Interviewer: The target is queuine tRNA-ribosyltransferase from a Nitrososphaerales archaeon, possibly just one domain of it.

Target sequence: MLDYVFGAGVSQALEGREVSIECSKKTGRIKHIYVDGKILATLRPDGGLALTLHGARALLNSKAFRENCVIVSEEAEEAARAGKSIFAKHVIKAGRRIRPGSEVAVLNKRGELLAVGKAVLSAKMMKVFECGVAVKVRTGNA

Starting 69-residue minibinder: MDKEEILEKIYIPFYKAMQKFAKELKKKVVERLGNENEEIKEEIFEIIDEIQADKAAYFYEELQRFLFA

A model of the two together, with the target as the first chain:
């Protein structure tokens, strides 16, 4: 499932770690994905996955996961850590898998995790648009 | 025109319209609350942004589902 959502090879970041999956008793659908006893991701109402900060840190060990990341300027770092929206003008680079609705990790230029959230623009649109919300942050890494 | 082109061509103006709408709502919040209540204004702005992001993503997903059904 992780490779279907985030791209081929992403699950390799979890090699050698304790991974478990909790499913809904009623539907059999994935409810939570755990790594090392903590929630990596939960199922979103729209059928996508919502990453925790713990989950994003784990997946960042894979180069493939970078196609689900946005890199933001220094001006946006404090706002991202505080859980505030990321605007298109602050996006330096956006991974190629990103579409509106995608779960993304927000990084600074040094590759440090700032936040996780939902993209509102595709990677292509983030390059073109100078204003407007690019990522609605769900959880900031304060 | 292929389906991906249609999807983008419809989504872009929708996103821009929603962005403009959110901007106007924030402007009204400032007008109503004035120079005071900065912390409350910021919280309301985040609610407006959250609603816009959720609606935009939902529209994209529904349009994609329709076009690629």
């Amino acid at each position: 499932m992780l490779d279907y959502v985030f791209g081929a090879g992403v699950s390799q970041a979890l090699e050698g770690r304790e991974v478990s999956i909790e499913c809904s008793k009623k539907t059999g659908r994935i409810k939570h994905i755990y790594v090392d006893g903590k929630i990596l991701a939960t199922l979103r109402p729209d059928g996508g996955l919502a990453l925790t900060l713990h989950g994003a840190r784990a997946l960042l060990n894979s180069k493939a996961f970078r196609e689900n990341c946005v890199i933001v300027s220094e001006e946006a770092e404090e706002a991202a850590r505080a859980g505030k929206s990321i605007f298109a003008k602050h996006v330096i680079k956006a991974g190629r898998r990103i579409r509106p609705g995608s779960e993304v990790a927000v990084l600074n230029k040094r590759g440090e995790l700032l936040a996780v959230g939902k993209a509102v623009l595709s990677a292509k649109m983030m390059k073109v648009f100078e204003c407007g919300v690019a990522v609605k942050v769900r959880t900031g890494n304060a | 025109m292929d389906k991906e082109e249609i999807l983008e061509k419809i989504y872009i103006p929708f996103y821009k319209a929603m962005q403009k709408f959110a901007k106007e709502l924030k402007k009204k919040v400032v007008e109503r609350l004035g120079n005071e209540n900065e912390e409350i204004k910021e919280e309301i702005f985040e609610i407006i942004d959250e609603i816009q992001a959720d609606k935009a993503a939902y529209f994209y997903e529904e349009l994609q589902r329709f076009l690629f059904a």

How does the binder sit?

Designer: Two helices make contact. On the first, Tyr11, Ile12 and Tyr15 cover a largely nonpolar patch of the target formed by Pro100, Val120, Leu121, Met125 and Phe129. On the second, Glu46 and Asp54 pair with the target's Lys136 and Lys118. All structures and outcomes here are computed, with no experimental confirmation.

Interviewer: The binder's Glu8 forms a salt bridge with the target's Lys124. Is binding lost with Glu8 to Gln?

Designer: Yes, predicted binding declines, and no reliable pose emerges. Glutamine keeps the size but drops the charge, which this starting interface probably needs.

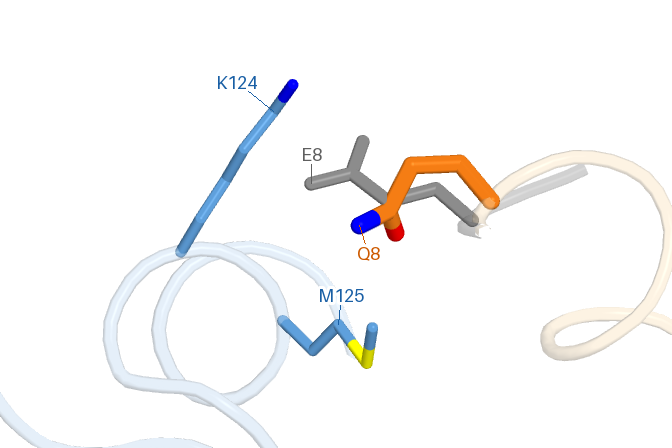
Glu8 to Gln, overlaid on the earlier pose near Lys124 and Met125, with the old side chain gray, the new one orange and target residues blue. The close-ups each come from a single predicted structure, whose polar contacts are dashed; some don't hold up in repeat predictions, and the text doesn't count them.

Interviewer: Glu50 grazes the target's Lys136. Does Glu50 to Tyr improve, impair or maintain binding?

Designer: It likely impairs it, and the modelled placement becomes uncertain. A bulky ring may not fit here.

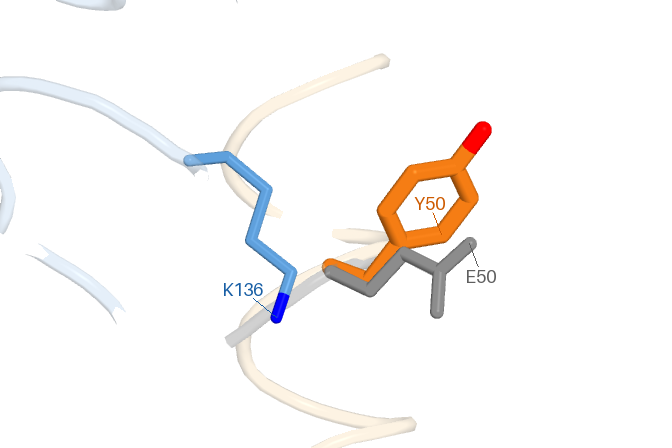
Glu50 to Tyr beside the target's Lys136.

Interviewer: Tyr60 rests against the target's Arg99 and Pro100. Does Tyr60 to Gln compromise binding?

Designer: Yes, it is predicted to, leaving no dependable pose. Aromatic rings stack well against proline, and glutamine presumably cannot replace that flat surface.

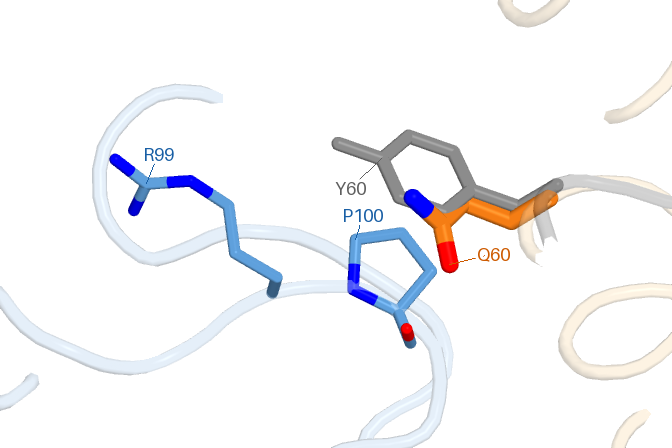
Tyr60 to Gln, overlaid on the earlier pose near the target's Arg99 and Pro100.

Interviewer: Ile12 lies against the target's Phe129. Would Ile12 to Gly improve our binder?

Designer: No, it is a predicted setback, with no convincing pose. Glycine leaves no side chain to cover the patch and may also loosen the helix.

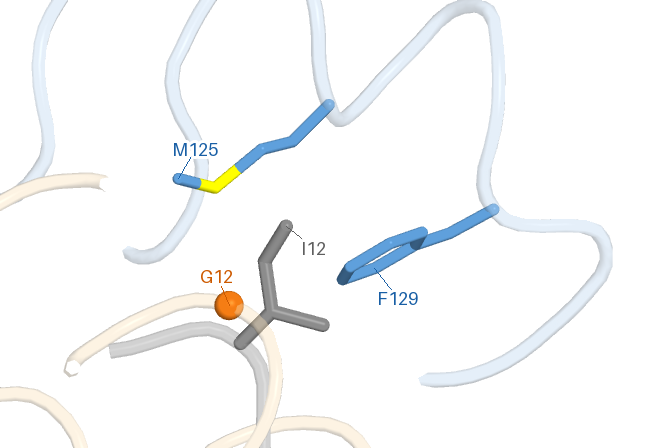
Ile12 to Gly near the target's Met125 and Phe129.

Interviewer: Back to Glu50 and its light contact with the target's Lys136. Is binding lost with Glu50 to Ala?

Designer: No, predicted binding is preserved. Alanine also grazes Lys136, while the binder's Gln19 gains packing and a backbone hydrogen bond with the target's Val133. The charge seems dispensable, so tyrosine's problem was probably bulk. The starting sequence remains the working design.

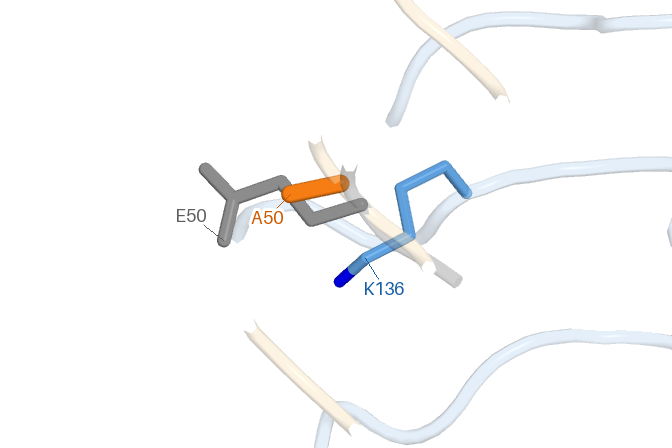
Glu50 to Ala beside the target's Lys136.

Interviewer: Ala57 only brushes the target's Gly101 and Lys118. What is your estimate for Ala57 to Leu?

Designer: A large predicted improvement. Leucine packs against the target's Pro100, Lys118 and Val120, apparently filling a space that alanine left open. Elsewhere, the binder's Tyr15 reaches Met125 and its Asp49 reaches Phe87. Its Glu46 switches from Lys136 to Lys84, and its Asp54 loses the bridge to Lys118, suggesting that packing outweighs those particular charge pairs. Leu57 enters the working design.

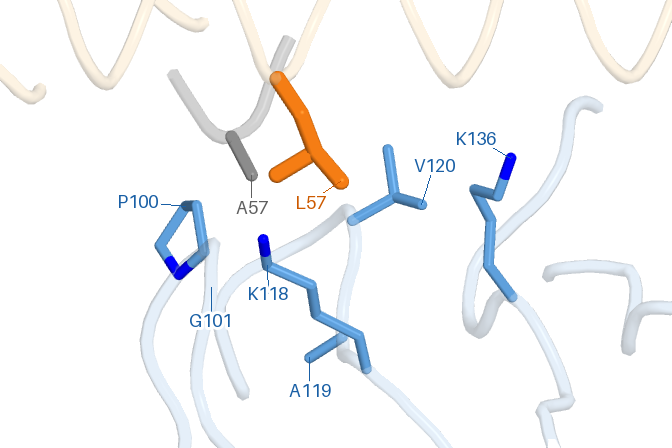
Ala57 to Leu among the target's Pro100, Gly101, Lys118, Ala119, Val120 and Lys136.

Interviewer: Arg32 has no steady contact with the target. Does Arg32 to Glu compromise binding relative to the working design?

Designer: No, the predictions roughly match. Glutamate makes no steady contact either, which probably explains why reversing the charge matters little, although the binder's Ala53 loses touch with the target's Val120. We keep arginine.

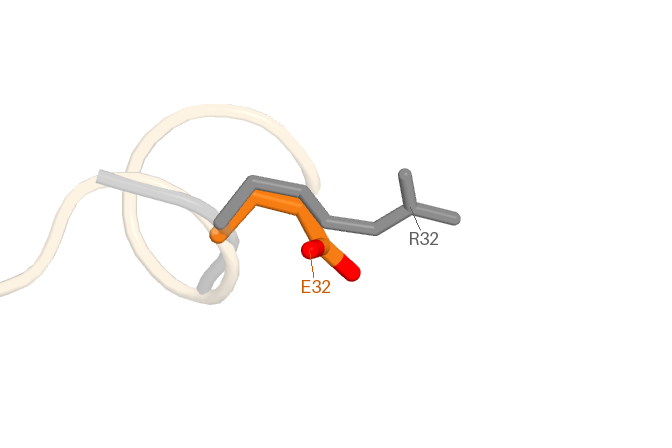
Arg32 to Glu, with no target residue close enough to draw.

Interviewer: Lys16 leans on the target's Phe129. Would swapping in Lys16 to Asn help?

Designer: No, it is predicted to be a lateral change. Asparagine still meets Phe129, so lysine's length and charge seem unnecessary. The Ala53 contact with the target's Val120 again disappears, and lysine stays.

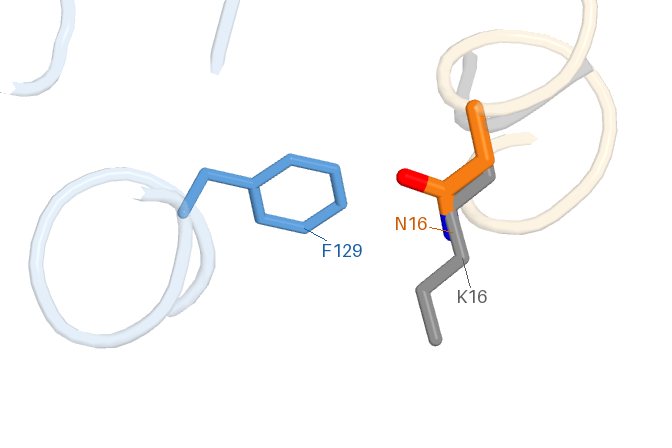
Lys16 to Asn against the target's Phe129.

Interviewer: In the working design, Glu50 now hydrogen-bonds to the target's Ser85 and forms a salt bridge with Lys136. Is binding lost with Glu50 to Asp?

Designer: No, it holds in the prediction. The shorter acid only skims both partners, while the binder's Tyr15, Glu46 and Asp49 gain packing on Gly132, Lys84 and Val133, respectively. Either that compensates or the lost bonds contribute little. Glu50 remains.

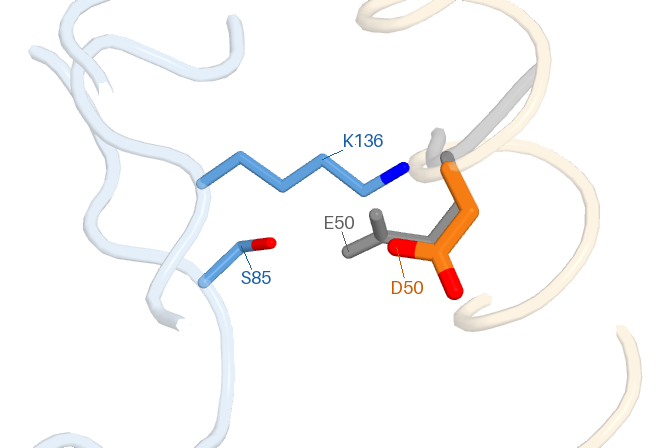
Glu50 to Asp near the target's Ser85 and Lys136.

Interviewer: Ile12 now touches both Met125 and Phe129 on the target. How do you expect Ile12 to Gln to affect binding?

Designer: It likely maintains it, and is not adopted. Glutamine keeps Met125 but loses Phe129. Unlike glycine, it offers some packing and suits a helix, though Leu57 may also make the design more forgiving.

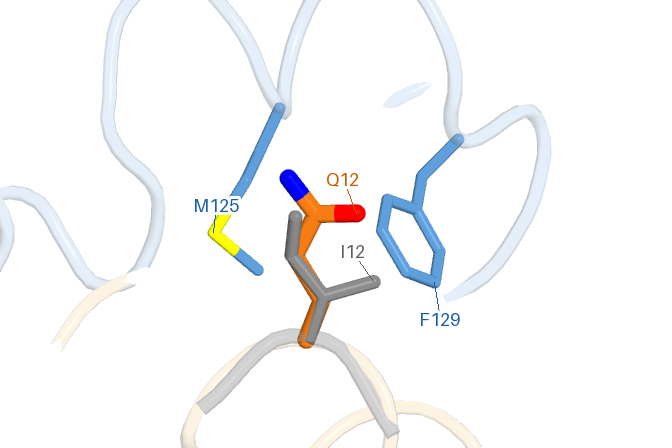
Ile12 to Gln near the target's Met125 and Phe129.

Interviewer: Glu8 now has only a faint contact with the target's Lys124. Does Glu8 to Asp compromise binding?

Designer: No, predicted binding is about equal, although aspartate has no steady target contact. The salt bridge that seemed important at the start is already absent, so there is probably little to lose. Glu8 stays.

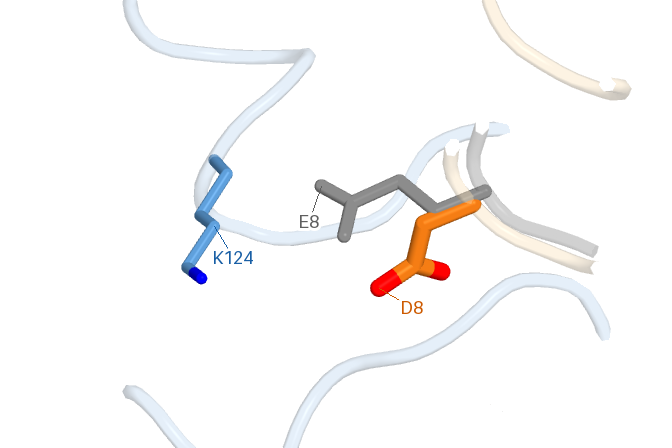
Glu8 to Asp near the target's Lys124.

Interviewer: Glu4 just reaches the target's Arg99. Would the Glu4 to Asp variant be an upgrade?

Designer: No, it is a sideways move in the prediction. Aspartate forms a salt bridge with Arg99, but such pairs at an interface's edge compete with water and often add little. We keep Glu4.

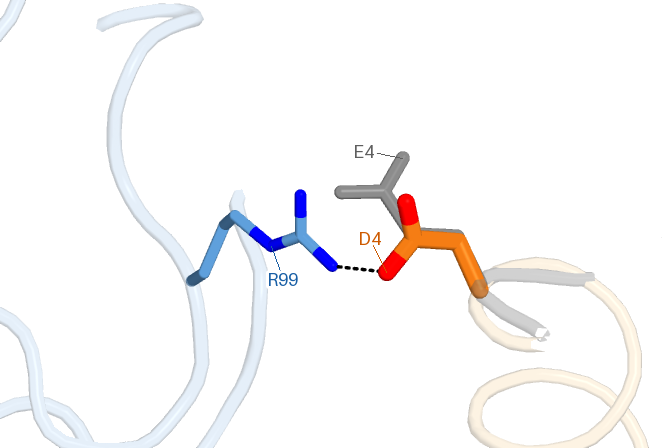
Glu4 to Asp beside the target's Arg99.

Interviewer: Asp49 sits against the target's Phe87. Is binding lost with Asp49 to Asn?

Designer: No, predicted binding is gained. Asparagine packs on the target's Ser85, Phe87 and Val133, and a neutral amide is probably easier to bury there than an acid. The binder's Glu46 trades its salt bridge with Lys84 for packing, and hydrogen-bonds to Ser85's side chain and backbone. The binder's Glu50 loses its bond to Ser85, and its Tyr15 leaves Met125. Asn49 joins Leu57 in the working design.

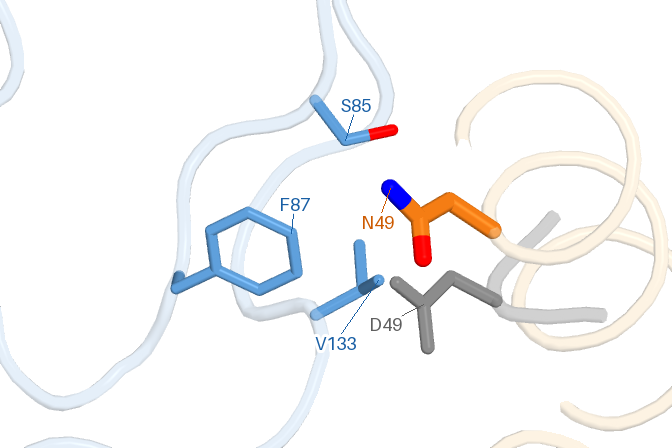
Asp49 to Asn near the target's Ser85, Phe87 and Val133.

Interviewer: Ala53 nestles against the target's Lys136. Is Ala53 to Ser likely to improve, impair or maintain binding?

Designer: The prediction says impair. Serine still touches Lys136, but the binder's Gln52 and Asp54 lose their packing on Val133 and Lys136, respectively. A hydroxyl may be unwelcome in this close fit, and serine favors helices less than alanine.

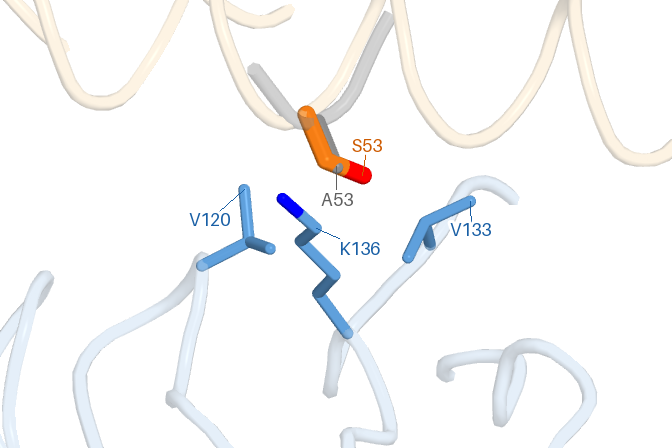
Ala53 to Ser among the target's Val120, Val133 and Lys136.

Interviewer: Leu25 makes no lasting target contact. Does Leu25 to Ala compromise binding?

Designer: No, it is predicted to match the working design, presumably because alanine also stays off the interface. Leucine is retained.

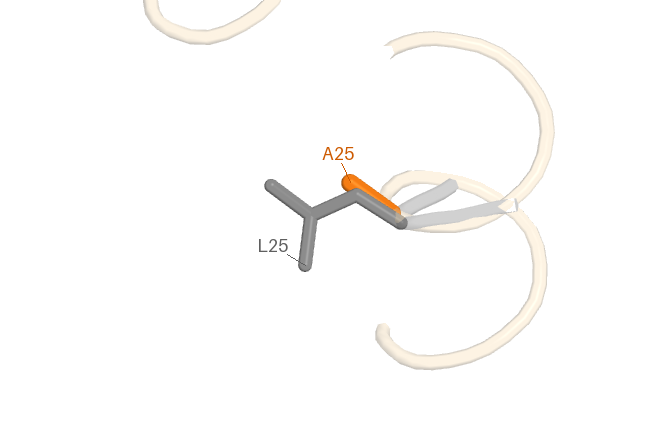
Leu25 to Ala, with no target residue near enough to show.

Interviewer: Glu4 still sits at the fringe of the target's Arg99. Would Glu4 to Trp give us a better binder?

Designer: No, it is a major predicted setback. Tryptophan packs on Arg99, and the binder's Glu8 on Lys124. However, the binder's Ile12 loses Phe129, its Gln19 loses Gly132, and its Glu46 loses the bond to Ser85's backbone. Since small aspartate is tolerated, the large ring may be nudging the binder out of position.

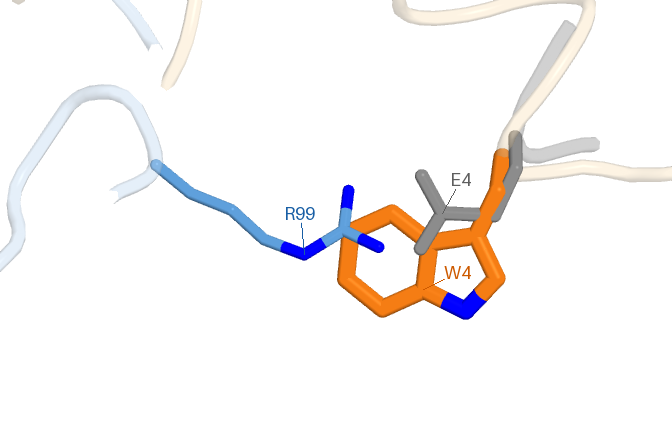
Glu4 to Trp beside the target's Arg99.

Interviewer: Gln19 lies over the target's Cys131 and Gly132. Is binding lost with Gln19 to Val?

Designer: No, it strengthens in the prediction. Valine keeps both contacts. The binder's Tyr15 and Gln52 gain hydrogen bonds to the backbone of Cys131 and Val133, respectively, and its Lys23 packs on Cys131. A compact, nonpolar side chain may let this loop settle closer. Val19 is carried into the working design.

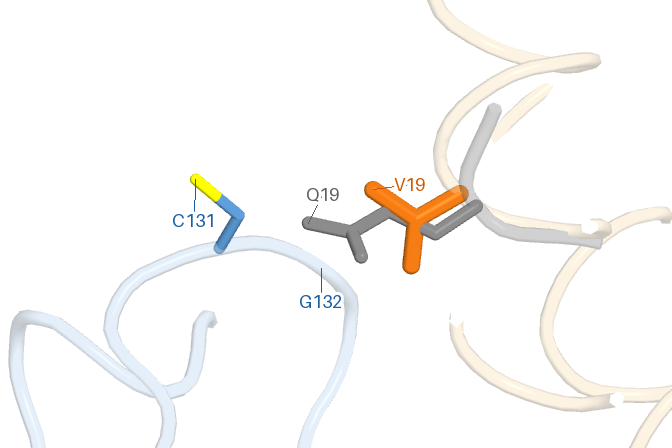
Gln19 to Val over the target's Cys131 and Gly132.

Interviewer: Ala53 now contacts the target's Val133 and Lys136. What is your estimate for Ala53 to Tyr?

Designer: It likely impairs binding severely, and no credible pose remains. Together with serine, this suggests a tight site suited to a small, nonpolar side chain.

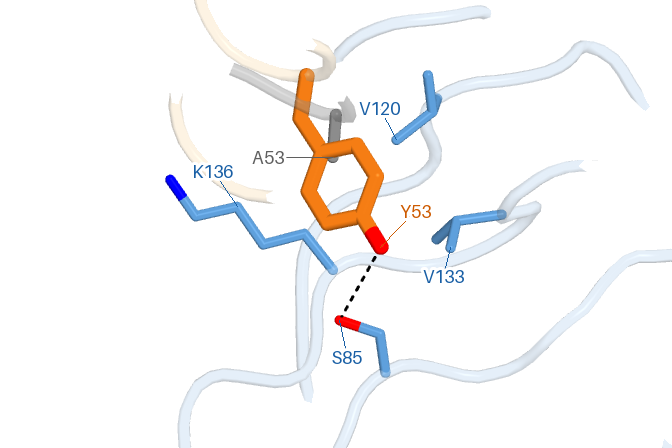
Ala53 to Tyr among the target's Ser85, Val120, Val133 and Lys136.

Interviewer: Which design is best overall?

Designer: The one combining Ala57 to Leu, Asp49 to Asn and Gln19 to Val. Its predicted binding is far better than the start's, with a confidently modelled interface.

Final sequence: MDKEEILEKIYIPFYKAMVKFAKELKKKVVERLGNENEEIKEEIFEIINEIQADKALYFYEELQRFLFA

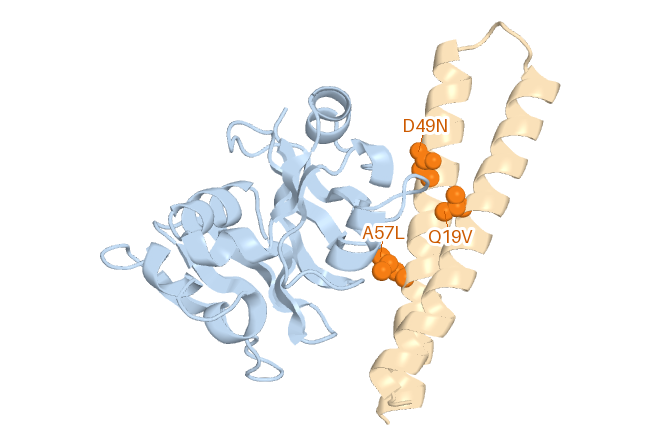
The final complex, with the target pale blue, the binder pale orange and the side chains that differ from the start as orange spheres.

Interviewer: What does this target want from a binder?

Designer: The predictions favor close packing supported by hydrogen bonds to the target's backbone. On the first helix, Tyr11 and Tyr15 supply both, though neither was varied. Position 12 wants a helix-friendly side chain that reaches the target's Met125, and position 19 a compact, nonpolar one over Cys131 and Gly132.

On the second helix, they favor leucine at 57 against the target's Pro100, Lys118 and Val120, an aromatic ring at 60 on Pro100, a neutral amide at 49 by Phe87 and Val133, and alanine at 53.

They disfavor large rings at binder positions 4, 50 and 53, serine at 53, and glycine at 12. Salt bridges depend on context: the binder's Glu8 seems to need its charge in the starting design, but adding a charge pair at the edge brings no predicted gain.